Fitting an antibody to a heavy-metal-associated domain

A surface that mixes charges, amides and hydrocarbon poses a chemical problem: polar groups give up water when covered and need new partners, while nonpolar groups need a close fit. Our target, a heavy-metal-associated domain-containing protein from Bacillaceae, presents such a mixture across helices and loops. Every structure and outcome here is a computed prediction, with no laboratory measurement behind it.

The target sequence is: MTEELTLYIKEAVDRSSIQNLESLLLKLNGVERALVDTQDGEVKITYDTNRISSTDVEETIRQNGFYLS

The starting antibody Fv is: VH: QVQLQQSGPEVVKPGASVKMSCKASGYNFRVYQTHWVRQKPGQGLDWIGYILPIADFTDYDEKFKGKATLTSDTSTSTAYMELSSLRSEDTAVYYCARFNMKPGGPKAYDYWGQGTLVTVSS VL: DIVMTQSPDSLAVSLGERVTMNCKSSQSVYSSHFKRNLLAWYQQKPGQSPKLLIYWASTRASGVPDRFSGSGSGTDFTLTISSVQAEDVAVYYCQQSDKGYTFGGGTKLEIK

Computed backbone of the complex, before any changes:
């Protein structure tokens, strides 16, 4: 089942860090789309709940250098 | 408690392959990079590569491409490294280590396995 | 590729002496994302795995004694032990983690 997760990163980050985060998220098994809005730090993730949990997505973002609100 | 337990020592002949393990406990193994580092006898530390299990993603230092293959099993929280076409100069201790890159964390290896000695001799 | 150069290769000191050792990177290791110099120091005692001592160039890892301190920025970094103890016999490695994961060659500390 495909769901959408919306998260917010706290820190302002440069374009290359944003591109790296989007690239990382798209490598996750079960993530279909990931978009980061540079203006407000919104991260929209479309994922398959049968393959990956929202908790694991959140922990992956944190473990790879981003604070979440 | 965070622990990385590595498999026991290996003695092999030139041309052989070995596959060693690094079993993680006490943390969410699948969302951390597990790195591998070589230390030849009496020498320093060489980065080999890492695996990020949740993405099934690997990255290697150029000199280890084709030599090392990194895999993992998330159901057992175990990282593996296979070394192929072994030669006497591959005799070394091989470490696994957890890389912590949380924003408040060190962006460094905060926990290390005890090392696996591989001896390549004829 | 960033080259990490440590000096000296080895030194021998008396107990209680102050020691410094140096680590130089071929390029800046400052991360704009983390706003830190991504430079770590590890201690490897004889027969043991490496242990994290210092990260972000100057922050001590948990449980590391106050006698260890790190300093520097950009390309030049220093590890200082203010009063050497017998248990400090080890090889000390610096590592950058900004562009790749490169170790220095190590500095071996011995007690006279």
């Amino acid at each position: 089942m495909t769901e959408e997760l919306t998260l917010y990163i706290k820190e302002a980050v440069d374009r290359s860090s944003i591109q790296n985060l989007e690239s990382l998220l798209l490598k996750l098994n079960g993530v279909e789309r990931a978009l980061v809005d540079t203006q407000d730090g919104e991260v929209k993730i479309t994922y398959d709940t049968n393959r990956i949990s929202s908790t694991d997505v959140e922990e992956t973002i944190r473990q790879n250098g981003f604070y979440l609100s | 408690q965070v622990q990385l337990q590595q498999s026991g020592p290996e003695v092999v002949k030139p041309g052989a392959s070995v596959k060693m393990s690094c079993k993680a406990s006490g943390y969410n193994f699948r969302v951390y990079q597990t790195h591998w580092v070589r230390q030849k006898p009496g020498q320093g530390l060489d980065w080999i590569g890492y695996i990020l299990p949740i993405a099934d993603f690997t990255d290697y230092d150029e000199k280890f491409k084709g030599k090392a293959t990194l895999t993992s099993d998330t159901s057992t929280s175990t990282a593996y490294m296979e070394l192929s076409s072994l030669r006497s100069e591959d005799t070394a201790v091989y470490y696994c280590a957890r890389f912590n890159m949380k924003p408040g964390g060190p962006k460094a290896y905060d926990y290390w396995g005890q090392g696996t000695l591989v001896t390549v001799s004829s | 590729d960033i080259v990490m150069t440590q000096s000296p290769d080895s030194l021998a000191v008396s107990l209680g002496e102050r020691v410094t050792m140096n680590c130089k990177s071929s390029q800046s290791v400052y991360s704009s994302h983390f706003k830190r110099n991504l430079l770590a120091w590890y201690q490897q005692k004889p027969g043991q795995s490496p242990k994290l001592l210092i990260y972000w160039a100057s922050t001590r890892a948990s449980g590391v004694p106050d006698r260890f301190s790190g300093s520097g920025s950009g390309t030049d970094f220093t590890l200082t032990i203010s009063s050497v103890q017998a248990e400090d016999v080890a090889v000390y490695y610096c590592q950058q983690s900004d562009k790749g994961y490169t170790f220095g060659g190590g500095t071996k500390l011995e007690i006279k």

Numbering runs sequentially along each chain, without an antibody numbering scheme. Each mutant is built from the incumbent, the best design so far, and compared with it.

We begin with H to F at light-chain position 33, in CDR-L1. The histidine rests against target V13 and F66 and hydrogen-bonds to the backbone of G65. The mutant comes out behind in the prediction. Phenylalanine contacts target S17, G65 and F66, but its ring cannot hydrogen-bond, which may be the cost in this setting.

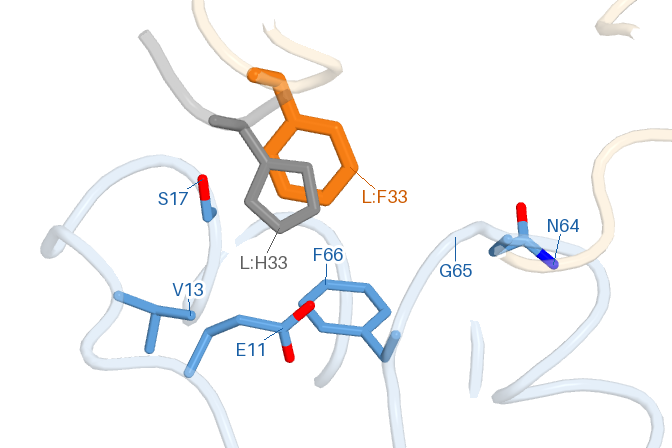
H to F at light-chain position 33 near target V13, S17, G65 and F66, with the old side chain gray, the new one orange and target residues blue. These views use one predicted model apiece and draw its polar contacts as dashes; the description keeps to bonds found in a majority of the models.

The next mutant pairs two heavy-chain substitutions: T to I at position 58 in CDR-H2 and M to F at position 101 in CDR-H3. The threonine has no steady target contact, while the methionine lies against target N64 and bonds backbone to backbone with G65. The pair is predicted to diminish binding. The isoleucine also stays clear, and the phenylalanine keeps the methionine's contacts while adding target Q63, so the contacts do not explain the loss.

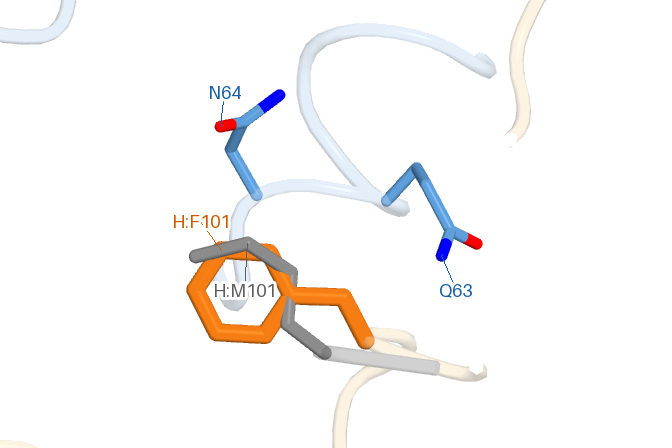
M to F at heavy-chain position 101, with target Q63 and N64.

Now take H to N at light-chain position 33, again replacing the histidine that meets target V13, G65 and F66. In the prediction, this mutant falls behind. Asparagine only grazes target D14 and S17. It can hydrogen-bond, but is probably too small to fill the ring's place.

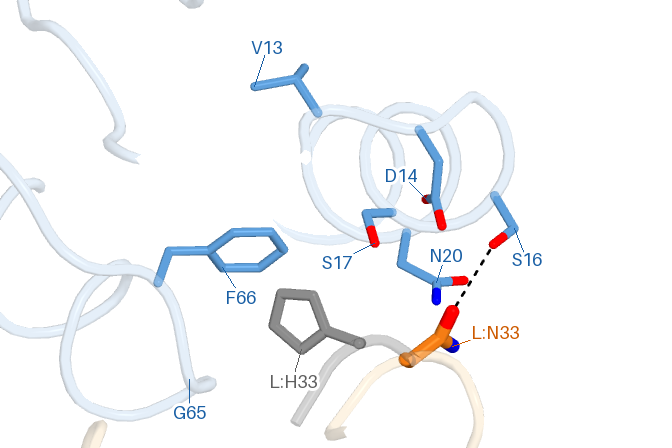
H to N at light-chain position 33, with target V13, D14, S17, G65 and F66.

Another mutant combines S to V at light-chain position 32, where serine brushes target D14, with H to M at position 33, the histidine beside target V13, G65 and F66. Predicted binding diminishes. Valine remains peripheral, and methionine reaches target S17 and F66 without the bond to G65. That missing bond may matter, though the two substitutions cannot be separated.

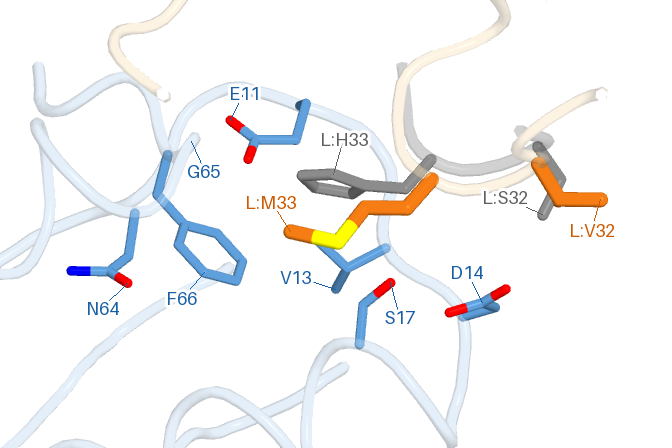
S to V at light-chain position 32 and H to M at 33, with target V13, D14, S17, G65 and F66.

On the heavy chain come F to L at position 57 in CDR-H2 and K to Y at position 102 in CDR-H3. The phenylalanine leans on target K27, and the lysine on Q63. Together they are predicted to boost binding, and the mutant becomes the incumbent. Leucine only skims target L24 and K27, while tyrosine lies against both R62 and Q63. The heavy-chain M101 backbone gains a hydrogen bond to target Q63, and heavy-chain N28 loses one to E59. A neutral ring plausibly suits the neighboring arginine better than a positive lysine, although either substitution could contribute.

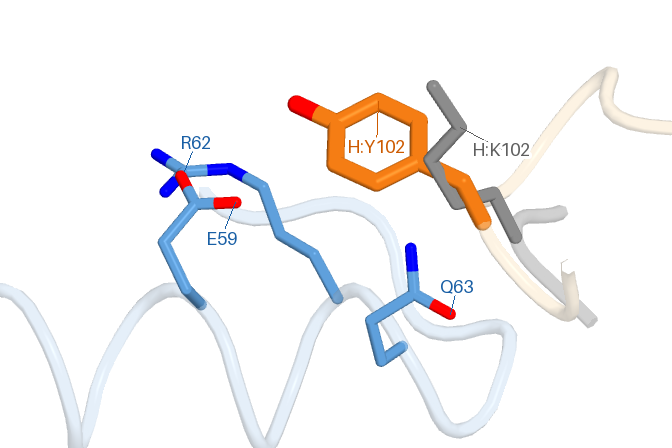
K to Y at heavy-chain position 102, with target E59, R62 and Q63.

Consider N to H at heavy-chain position 28 in CDR-H1, with L to G at position 52 in CDR-H2. The asparagine hydrogen-bonds to target D56, and the leucine lightly touches L24. This mutant comes out far behind, and the prediction finds no reliable placement for it. We have no new contacts to read, but a disturbed hydrogen bond or a loop loosened by glycine could be responsible.

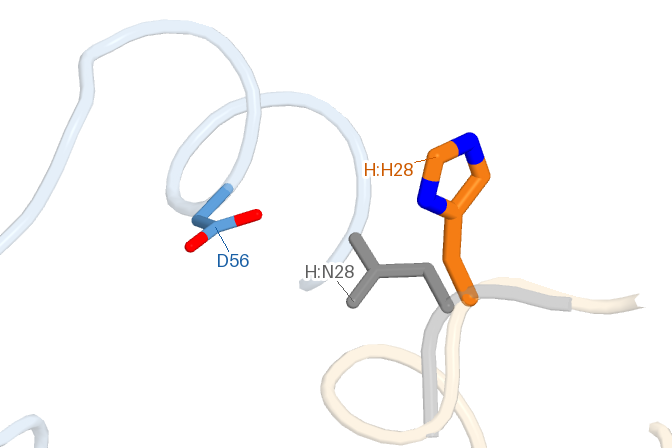
N to H at heavy-chain position 28, laid onto the earlier design's pose, with target D56.

K to R at light-chain position 35 replaces a CDR-L1 lysine that just reaches target E11. Predicted binding is essentially unchanged, so the lysine stays. Arginine makes similarly faint contact with target A12, as one might expect when swapping like charges at the rim.

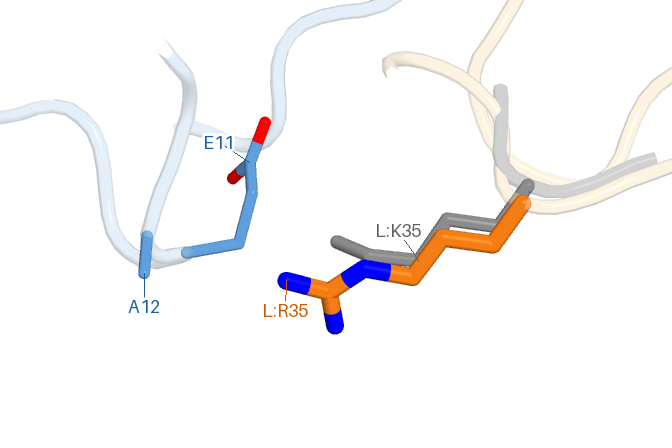
K to R at light-chain position 35, with target E11 and A12.

We return to the heavy chain with L to F at position 57 and Y to G at position 102. The leucine skims target L24 and K27, and the tyrosine covers R62 and Q63. The pair is predicted to diminish binding sharply. Phenylalanine regains target K27, but glycine scarcely meets R62, Q63 or G65. Heavy-chain M101 loses its backbone bond to target Q63, and heavy-chain A55 and P103 lose contact with target L28 and G65, respectively. Glycine is the likelier cause, since it both removes a ring and makes the loop more flexible.

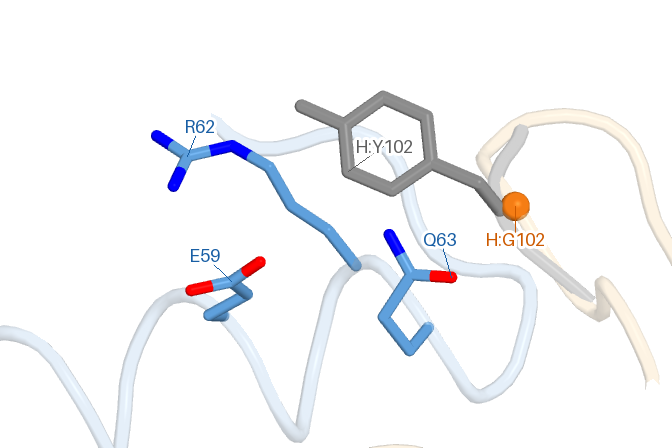
Y to G at heavy-chain position 102, with target E59, R62 and Q63.

L to F at heavy-chain position 52 enlarges the leucine that lightly touches target L24. The prediction puts the mutant behind the incumbent. Yet the ring settles against target L24 and T60, and heavy-chain N28 recovers its bond to E59. These gains leave the result unexplained, and they show that more contact need not mean a better design.

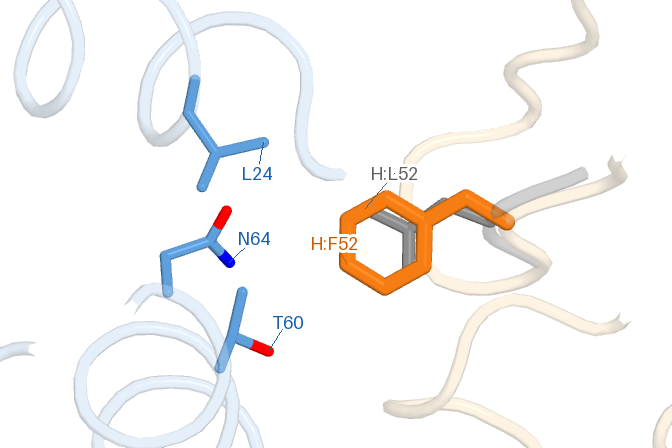
L to F at heavy-chain position 52, with target L24, T60 and N64.

Next is R to Y at heavy-chain position 30 in CDR-H1, where arginine forms a salt bridge with target D56. The mutant comes out ahead in the prediction and becomes the incumbent. Tyrosine only brushes target N29 and D56, but hydrogen bonds appear from heavy-chain D56 to target N29 and from the heavy-chain F99 backbone to target Q63. The benefit may be indirect, with neighboring loops seating better. A salt bridge can also be worth little once the cost of shedding water is paid.

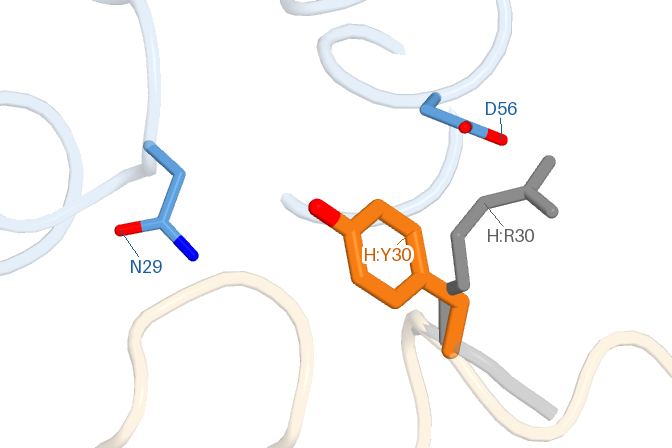
R to Y at heavy-chain position 30, with target N29 and D56.

Two heavy-chain substitutions follow: I to F at position 54 in CDR-H2 and F to I at position 99 in CDR-H3. The isoleucine nestles against target L28, I52 and D56 while its backbone bonds to N29, and the phenylalanine's backbone bonds to Q63. The prediction is about level, and neither substitution is kept. Both positions retain their contacts, the new ring adds target V57 and T60, and heavy-chain Y30 closes on target D56. However, heavy-chain M101 loses target N64, and heavy-chain G104 loses its backbone bond to Y67. Gains and losses may cancel.

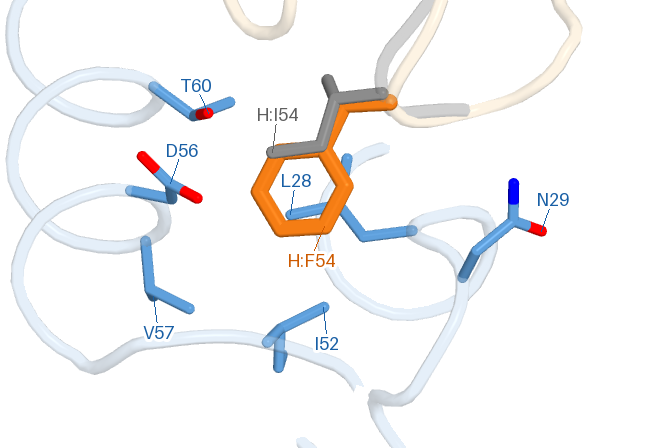
I to F at heavy-chain position 54, with target L28, N29, I52, D56, V57 and T60.

Now I to L at heavy-chain position 54 accompanies H to I at light-chain position 33. The heavy-chain isoleucine meets target L28, N29, I52 and D56. In this incumbent, the histidine contacts target S17 and F66 and hydrogen-bonds to S17 and the N64 backbone. Predicted binding diminishes greatly, and no trustworthy arrangement of the complex emerges. Changing side-chain shape at two separate anchors may be too much, but we cannot tell which matters more.

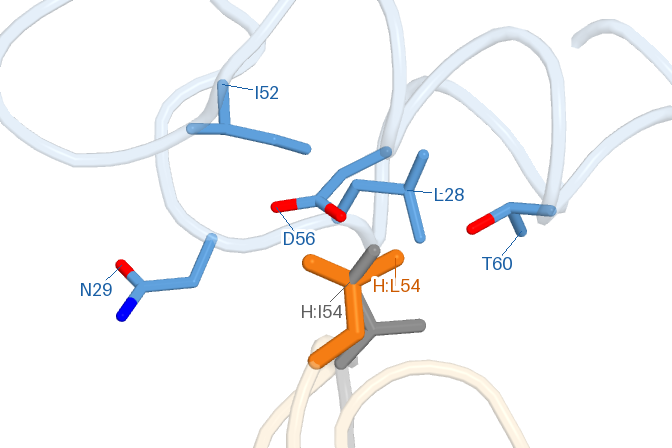
I to L at heavy-chain position 54, laid out with target L28, N29, I52, D56 and T60.

Take F to L at heavy-chain position 99 with H to F at light-chain position 33. The outgoing phenylalanine bonds through its backbone to target Q63, and the histidine engages S17, N64 and F66. This combination is predicted to boost binding and becomes the incumbent. Leucine only grazes target Q63, while the light-chain ring spreads across V13, S17, G65 and F66, a partly nonpolar patch that plausibly suits it. That same light-chain substitution came out behind on the starting design, so its value may depend on its neighbors, or the leucine may supply the gain.

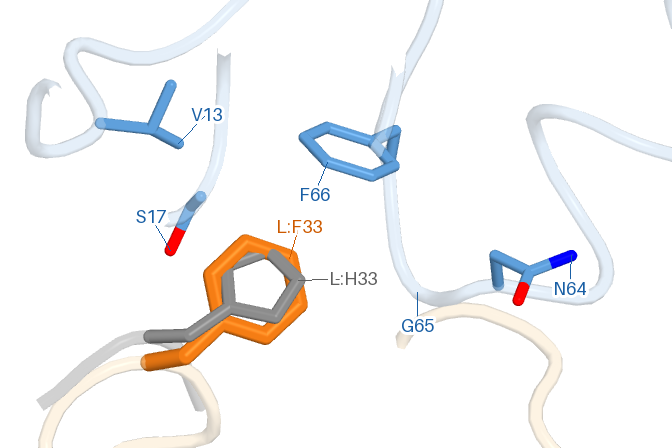
H to F at light-chain position 33, with target V13, S17, N64, G65 and F66.

P to V at heavy-chain position 53 in CDR-H2 comes with L to V at heavy-chain position 99. The proline brushes target N29, and the leucine Q63. The mutant ends up behind in the prediction. Both valines keep those faint contacts, so the interface offers no explanation, though loop shape or internal packing could have suffered.

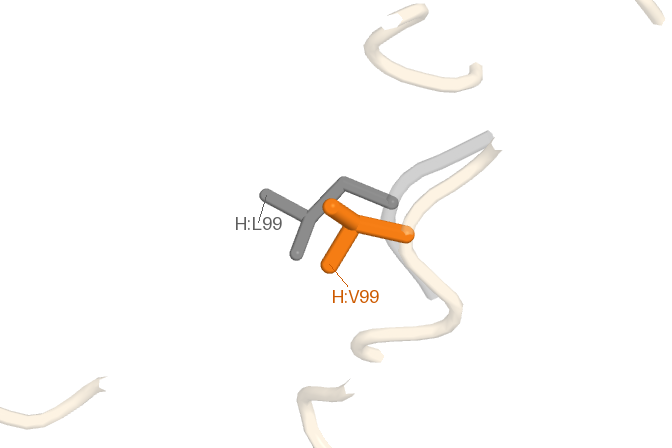
L to V at heavy-chain position 99, with no target residue close enough to be drawn.

Consider Y to W at heavy-chain position 30 with A to W at heavy-chain position 55 in CDR-H2. The tyrosine skirts target N29 and D56, and the alanine sits against K27. The prediction leaves this mutant far behind, without a dependable binding orientation. Crowding is a reasonable guess, especially where tryptophan replaces a methyl group already touching the target.

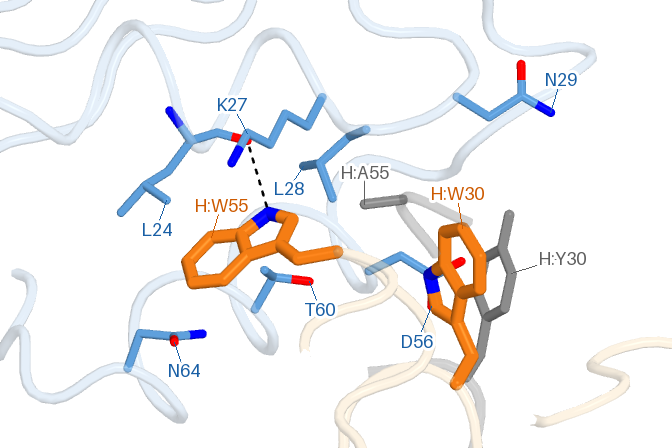
Y to W at heavy-chain position 30 and A to W at 55, with target K27, L28, N29 and D56.

The best design carries R to Y at heavy-chain position 30, F to L at 57, F to L at 99 and K to Y at 102, plus H to F at light-chain position 33. It comes out far ahead of the start in the prediction, with a confidently modelled interface.

Its sequence is: VH: QVQLQQSGPEVVKPGASVKMSCKASGYNFYVYQTHWVRQKPGQGLDWIGYILPIADLTDYDEKFKGKATLTSDTSTSTAYMELSSLRSEDTAVYYCARLNMYPGGPKAYDYWGQGTLVTVSS VL: DIVMTQSPDSLAVSLGERVTMNCKSSQSVYSSFFKRNLLAWYQQKPGQSPKLLIYWASTRASGVPDRFSGSGSGTDFTLTISSVQAEDVAVYYCQQSDKGYTFGGGTKLEIK

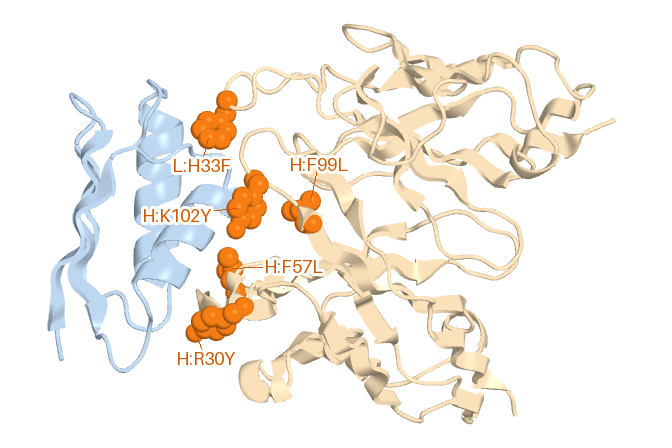
The whole final complex, with the target pale blue, the binder pale orange and side chains that differ from the start as orange spheres.

What does this target want? The predictions favor a heavy-chain CDR-H3 that follows target R62 through Y67, with backbone hydrogen bonds from M101 and G104, proline at 103 and an aromatic side chain at 102. They favor a hydrophobic residue at heavy-chain 54 against target L28 and I52, and a small one at 55 beside target K27. Heavy-chain N28 and D56 supply polar partners for target D56 and N29, respectively, while heavy-chain V31 and Y32 rest on the helix bearing target E59 and Q63. Tyrosine is preferred to arginine at heavy-chain 30. Light-chain 33 does best with a ring against target F66, histidine or phenylalanine depending on the background, with light-chain F34 beside target G65.

The predictions disfavor asparagine at light-chain 33 and phenylalanine at heavy-chain 52. With less certainty, because these substitutions came in pairs, they also warn against glycine at heavy-chain 52 or 102 and tryptophan at heavy-chain 30 and 55.